# Designing a nanobody against a 4'-phosphopantetheinyl transferase domain protein

This site posed a problem of mixed chemistry. Exposed hydrophobic side chains lay among acidic ones, so a binder had to cover the greasy patches without stranding the neighbouring charges away from water. The target was a 4'-phosphopantetheinyl transferase domain-containing protein from the Patescibacteria group, possibly a single domain of it, and the binder was a 121-residue nanobody. All structures and binding outcomes here were computed, and none was measured in an experiment.

Target sequence: MLGIDLVYLPEFEKKLKTFSLERIFLPHELSQNKSKESLVGIFAAKEAFFKAIGKKEDWLSVWIEKNKYGKPEIKTLLFDNKKIEVSISHAGEYVIAIVMIND

Starting nanobody: QVQLVESGGGSVQAGGSLRLSCAASGYTSSIHAMAWFRQAPGKGDERVAVIRIRSGSTNYADSVKGRFTISQDNAKNTVYLQMNSLKPEDTALYYCASLYYDSSFRPILNWGQGTQVTVSS

Residues are numbered sequentially along each chain, without an antibody numbering scheme. In the starting model, the binder's CDR1 and CDR3 covered the target's Leu26, Pro27, His28 and Trp63, while CDR2 reached Asp58 and Leu60. The binder's framework lay against the target loop from Leu77 to Asp80 and formed a salt bridge with Glu57. Each variant was made from, and compared with, the best design up to that point, called the parent sequence.

## 1. S55R

The binder's Ser55, in CDR2, had no steady contact with the target. Carrying S55R, the binder formed a predicted interaction that roughly matched that of the parent sequence, and the mutation was not kept.

Arg55 only grazed the target's Glu22. The charges were complementary, but such a glancing approach, probably exposed to water, seemed to be worth little.

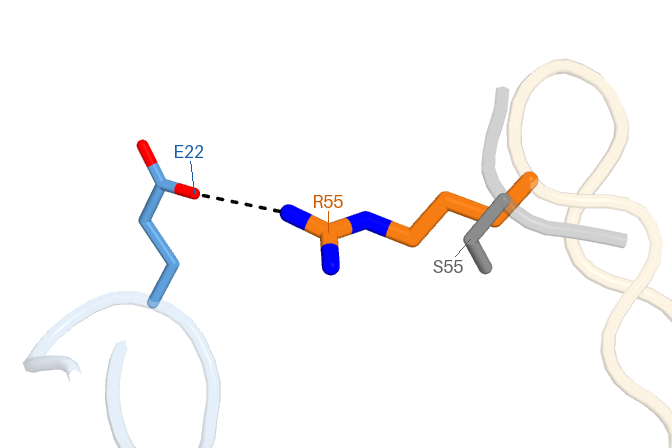
S55R is shown near the target's Glu22, with the old side chain in gray, the new one in orange and target residues in blue, as in all the close-ups. These views use one predicted model apiece and draw its polar contacts as dashes; the discussion ignores those that don't recur across predictions.

## 2. Y101R

The binder's Tyr101, in CDR3, rested against the target's helical residues Pro27 and His28 and hydrogen-bonded to His28. Y101R hurt predicted binding badly and was discarded.

The variant could not be placed reliably on the target, so its contacts were unknown. Arginine can donate hydrogen bonds, but it is flexible and charged, and probably made a poor substitute for a flat ring against proline and histidine.

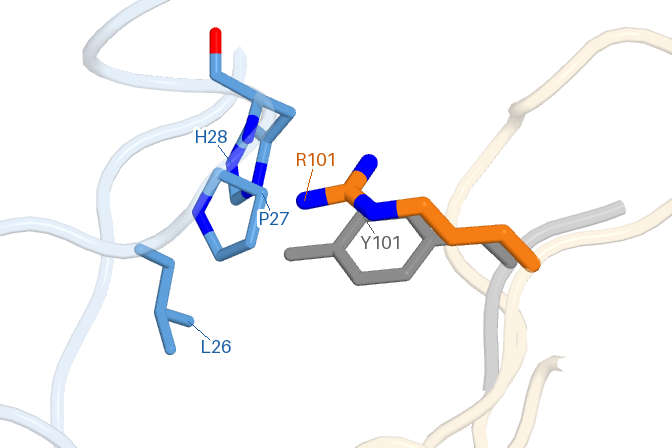
Y101R is overlaid on the parent's pose beside the target's Leu26, Pro27 and His28.

## 3. R52Y+Y101H

The binder's Arg52, in CDR2, formed a salt bridge with the target's Asp58 and touched Leu60, while Tyr101 lay against Pro27 and His28. Together, R52Y+Y101H were predicted to make the binder stick far less tightly, and the parent sequence stayed.

No dependable binding mode emerged. The pair removed a charge at one position and shortened an aromatic side chain at the other, and this variant alone could not show which mattered.

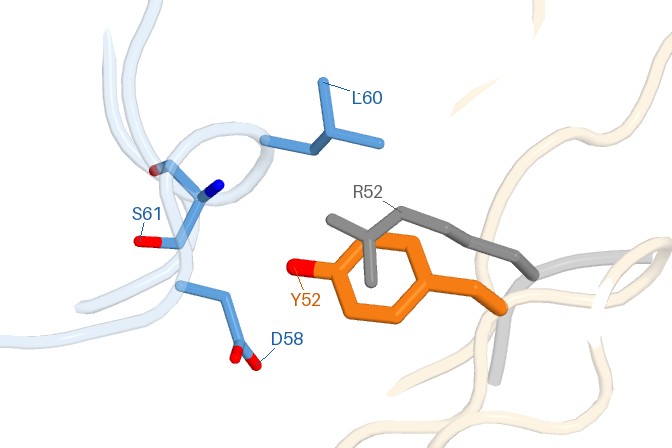
R52Y is shown with the target's Asp58, Leu60 and Ser61.

## 4. F105W

The binder's Phe105, also in CDR3, shared the target's Pro27 and His28 with Tyr101. F105W made for a looser predicted binder than the parent sequence and was dropped.

Trp105 still touched Pro27 but no longer His28. The larger indole probably could not settle against both residues, so a bigger ring ended up covering less of this patch.

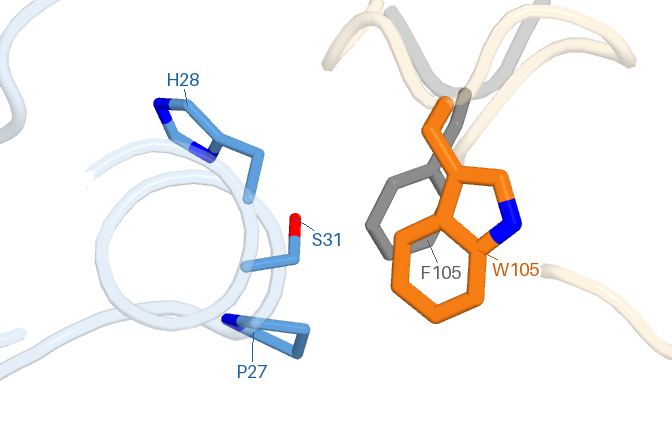
F105W is shown with the target's Pro27, His28 and Ser31.

## 5. L99W

The binder's Leu99, near the start of CDR3, leaned on Trp63 in a target strand. With L99W, predicted binding got much worse, and leucine was retained.

The modelling gave no trustworthy complex. Two tryptophans can pack well given room, but the space beside the target's Trp63 may have been too tight for a second one.

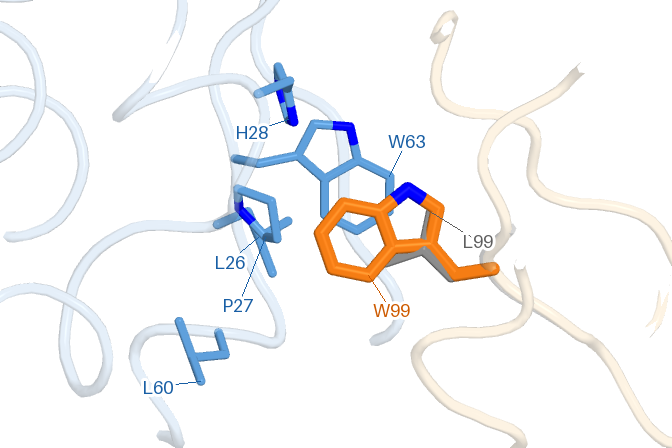
L99W is overlaid on the parent's pose among the target's Leu26, Pro27, His28, Leu60 and Trp63.

## 6. L99R

The binder's Leu99, against the target's Trp63, was next changed to arginine. The L99R variant looked like a far worse binder than the parent sequence in the prediction and was set aside.

Its position on the target was again uncertain. Arginine can stack on tryptophan, but here it may have brought extra length and an unpaired charge into a hydrophobic space. Both substitutions suggested a need for a compact, nonpolar side chain.

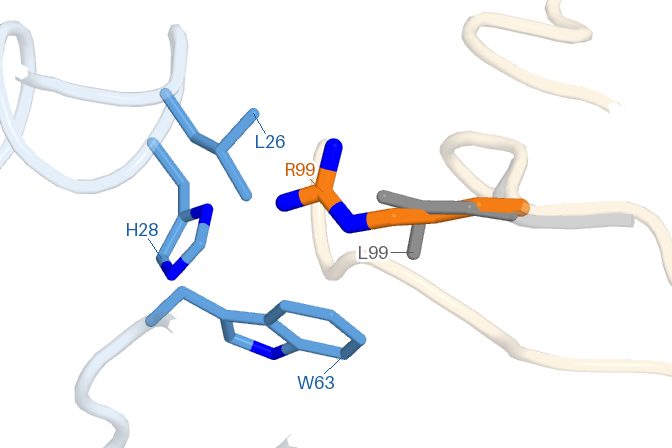
L99R is overlaid on the parent's pose near the target's Leu26, His28 and Trp63.

## 7. Y101L

This mutation put leucine in place of the binder's Tyr101, which packed against the target's Pro27 and hydrogen-bonded to His28. With Y101L, the predicted interaction was far weaker than that of the parent sequence, so tyrosine stayed.

No convincing arrangement of the two proteins was found. Since neither a hydrophobic leucine nor a hydrogen-bonding arginine had served, the position probably needed tyrosine's combination of ring, reach and hydroxyl.

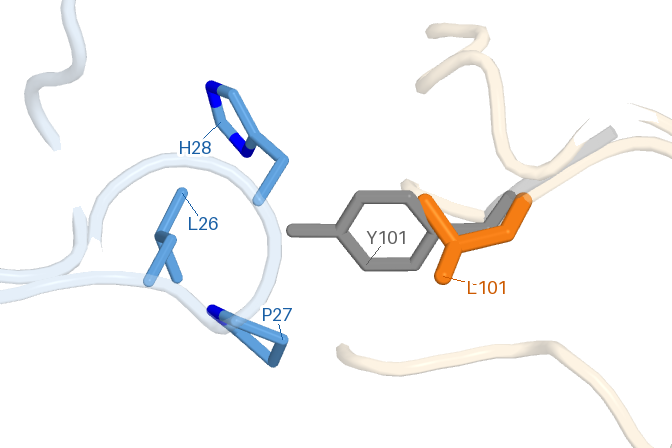
Y101L is overlaid on the parent's pose beside the target's Leu26, Pro27 and His28.

## 8. N59R

The binder's Asn59, at the end of CDR2, only brushed Asp58 in an acidic target loop. N59R helped predicted binding, and this variant became the parent sequence.

Arg59 lay against Asp58 and formed a salt bridge with it. Elsewhere, the binder's Arg47 also paired with Asp58, Arg52 gained a hydrogen bond to Ser61, and Ala35 met the target's Leu77 as Leu109 left it. A long, positive side chain probably suited this acidic loop better than a short, neutral one, although the wider adjustments may have contributed.

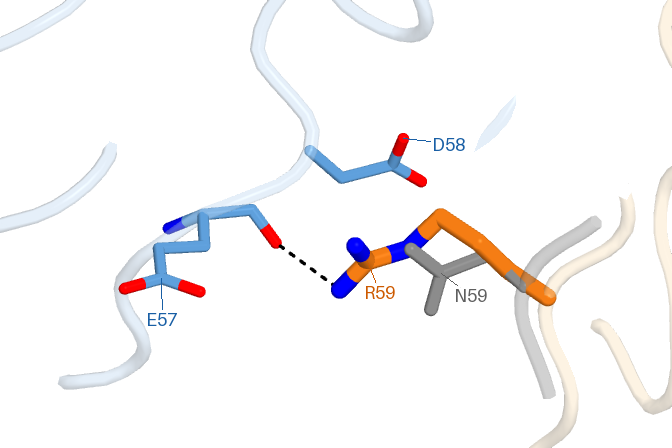
N59R is shown with the target's Glu57 and Asp58.

## 9. L109V

In the new parent sequence, the binder's Leu109, in CDR3, touched the target's Trp63. L109V was predicted to make the binder stick less tightly and was not carried forward.

Val109 touched both Trp63 and Leu77, but hydrogen bonds were lost from the binder's Asp45 to the backbone of Asp80 and from Arg52 to Ser61. The shorter side chain may have shifted how the binder sat, gaining a local contact at the cost of others.

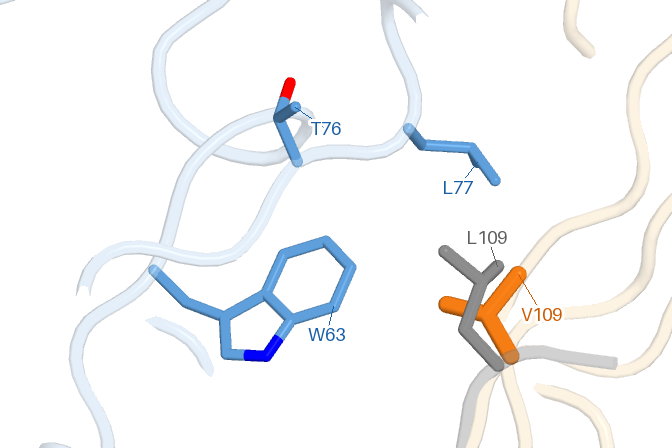
L109V is shown with the target's Trp63, Thr76 and Leu77.

## 10. P107R

The binder's Pro107, in CDR3, nestled against the target's His28, Trp63 and Glu65. With P107R, predicted binding fell sharply, and the mutation was rejected.

The model could not settle on a bound structure. Although Glu65 offered an opposite charge, arginine may have been too large for the space, and removing proline may have loosened the shape of CDR3.

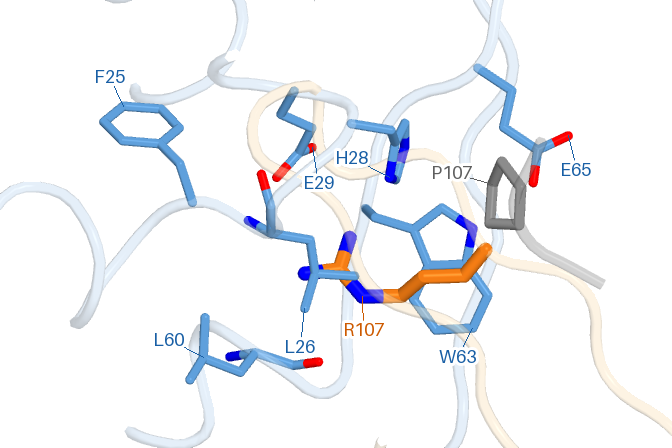
P107R is overlaid on the parent's pose among the target's Phe25, Leu26, His28, Glu29, Leu60, Trp63 and Glu65.

## 11. R106Y

The binder's neighbouring Arg106 made no lasting contact with the target. The R106Y variant looked like a worse binder than the parent sequence in the model, and arginine was kept.

Tyr106 lay against the target's Glu65 and hydrogen-bonded to it. However, the binder's Arg59 lost its salt bridge with Asp58, and Pro107 lost touch with Trp63. These losses, perhaps with the removal of a positive charge near an acidic surface, apparently outweighed the new contact.

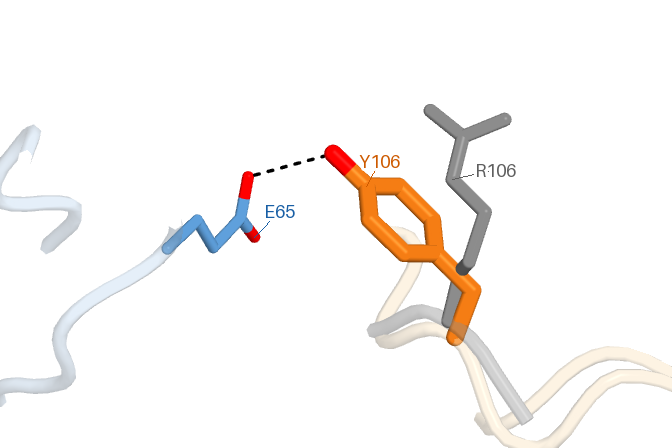
R106Y is shown with the target's Glu65.

## 12. R52Y

The binder's Arg52 now formed a salt bridge with the target's Asp58, touched Leu60, and hydrogen-bonded to Ser61 and the Leu60 backbone. Carrying R52Y, the binder formed a stronger predicted interaction than the parent sequence did, and the variant took its place.

Tyr52 packed against Asp58 and Leu60 and hydrogen-bonded to Asp58 and the Ser61 backbone. The binder's Arg47 gained a salt bridge with Glu57 but lost a hydrogen bond to Ser61, and Leu109 left Trp63. Tyrosine probably covered Leu60 well while still satisfying the polar groups around it. This pointed to Y101H as the likelier problem in variant 3, although that variant also lacked Arg59.

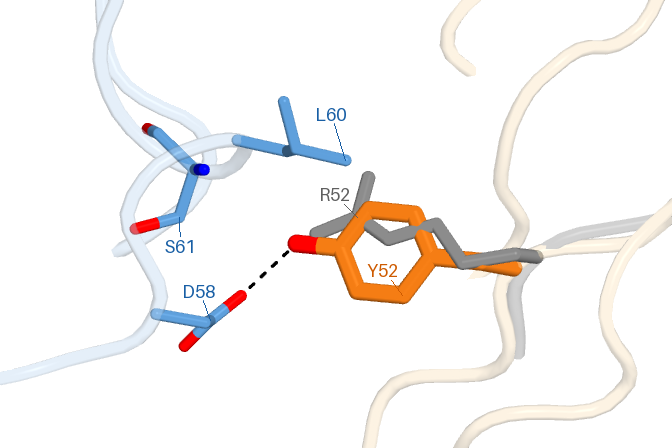
R52Y is shown beside the target's Asp58, Leu60 and Ser61.

## 13. F105L

The binder's Phe105 still rested on the target's Pro27 and His28. F105L left predicted binding essentially unchanged, and phenylalanine was retained.

Leu105 kept both contacts, while the binder's Arg47 and Tyr52 gained hydrogen bonds to Ser61 without evident benefit. Taken with F105W, this suggested that the position needed a hydrophobic side chain of moderate size, aromatic or not.

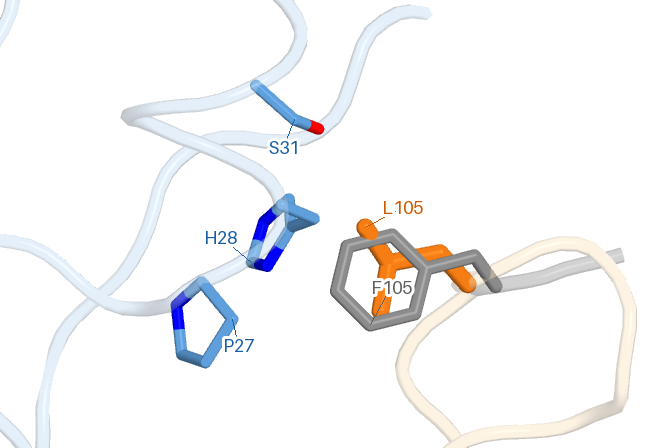
F105L is shown with the target's Pro27, His28 and Ser31.

## 14. R59K

In this parent sequence, the binder's Arg59 formed a salt bridge with the target's Glu57 and lay against Asp58. With R59K, the binder was predicted to stick about as tightly as before, and arginine stayed.

Lys59 kept the contact with Asp58 but showed no salt bridge. Length and positive charge near the acidic loop therefore seemed to matter more than any particular ion pair.

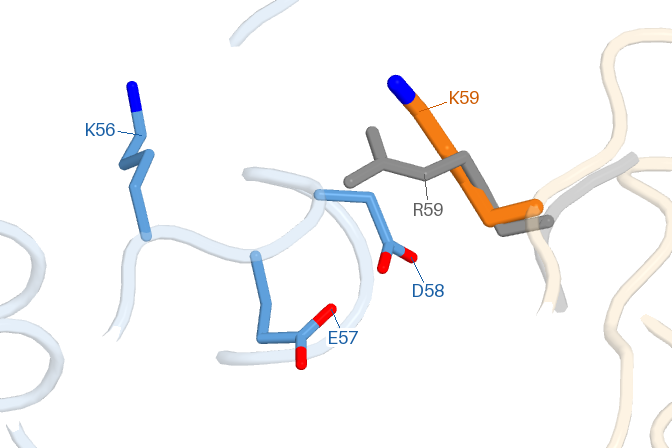
R59K is shown with the target's Lys56, Glu57 and Asp58.

## 15. Y52L

The binder's Tyr52 covered the target's Asp58 and Leu60, with hydrogen bonds to Asp58 and the Ser61 backbone. Y52L made for a much looser predicted binder than the parent sequence and was discarded.

The variant had no reliable placement on the target. Both arginine and tyrosine had offered reach and a hydrogen-bond donor. Leucine offered neither, and probably left Asp58 and Ser61 poorly satisfied.

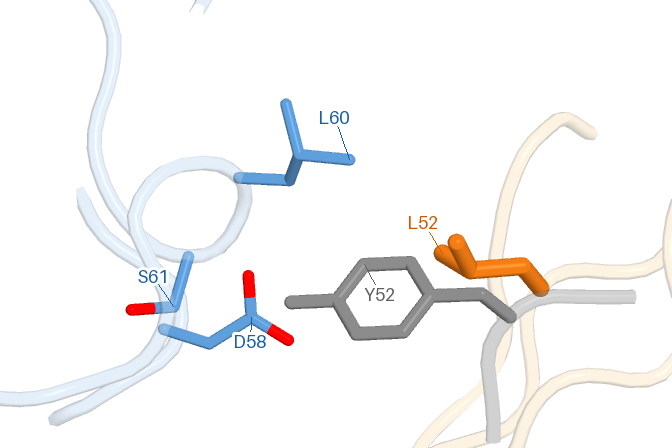
Y52L is shown with the target's Asp58, Leu60 and Ser61.

## 16. H32Y+S57Y

The binder's His32, in CDR1, touched the target's Leu26 and Pro27, while its Ser57, in CDR2, had no steady partner. With H32Y+S57Y, predicted binding got better, and both mutations were kept.

Tyr32 preserved the old contacts and also reached Leu60, whereas Tyr57 only skimmed Asp58. The binder's Arg59 gained a hydrogen bond to the backbone of the target's Lys56, and Leu99 lost a contact with Leu26. Wider hydrophobic coverage by Tyr32 was a plausible explanation, but neither mutation was tested alone, so the gain belonged to the pair.

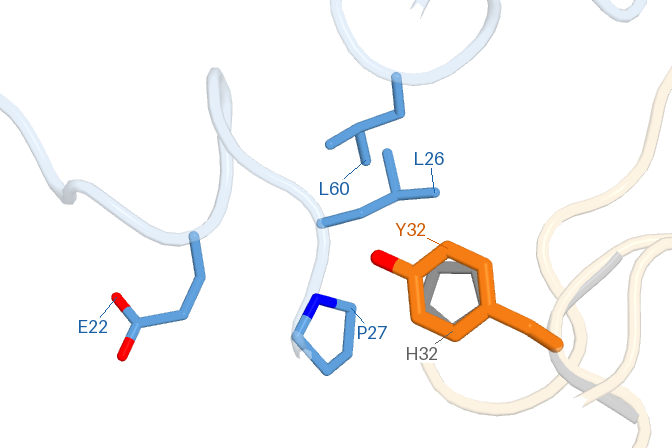
H32Y is shown with the target's Glu22, Leu26, Pro27 and Leu60.

## The final design

The best design overall carried H32Y+R52Y+S57Y+N59R. It was predicted to bind far better than the starting nanobody, with a confidently modelled interface.

Final sequence: QVQLVESGGGSVQAGGSLRLSCAASGYTSSIYAMAWFRQAPGKGDERVAVIYIRSGYTRYADSVKGRFTISQDNAKNTVYLQMNSLKPEDTALYYCASLYYDSSFRPILNWGQGTQVTVSS

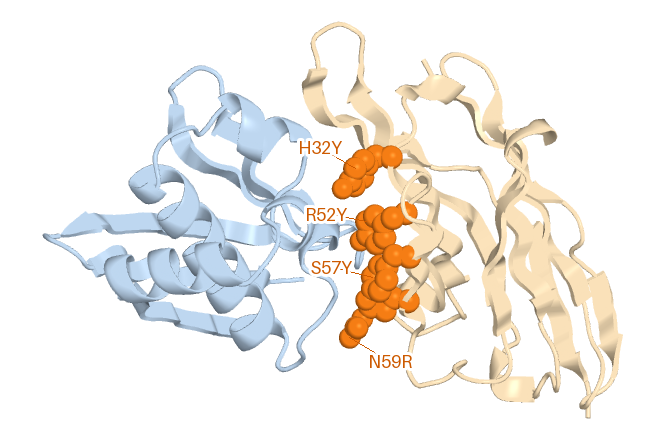
The final complex is shown with the target in pale blue, the binder in pale orange and the side chains that differ from the start as orange spheres.

## What this target wants from a binder

Over the target's Pro27, His28 and Trp63, the predictions favored a closely fitted CDR3: tyrosine at binder position 101, compact residues at 99 and 107 (leucine and proline), and phenylalanine or leucine at 105. Leucine was preferred to valine at 109.

At the target's Glu57 and Asp58, they favored arginine or lysine at binder position 59, alongside Arg47. Position 52 did best with tyrosine, which could both cover Leu60 and hydrogen-bond to Asp58 and Ser61. Tyrosines at 32 and 57 were favored as a pair. The binder's Ala35, Phe37, Asp45, Arg47 and Trp111 held the target's Leu77 to Asp80 loop in the final model, but were never varied.

The predictions argued against arginine at 99, 101 or 107, tryptophan at 99 or 105, and leucine at 52 or 101. They also argued against judging a mutation by its own new contacts, since Val109 and Tyr106 each gained a partner while the interface lost contacts elsewhere.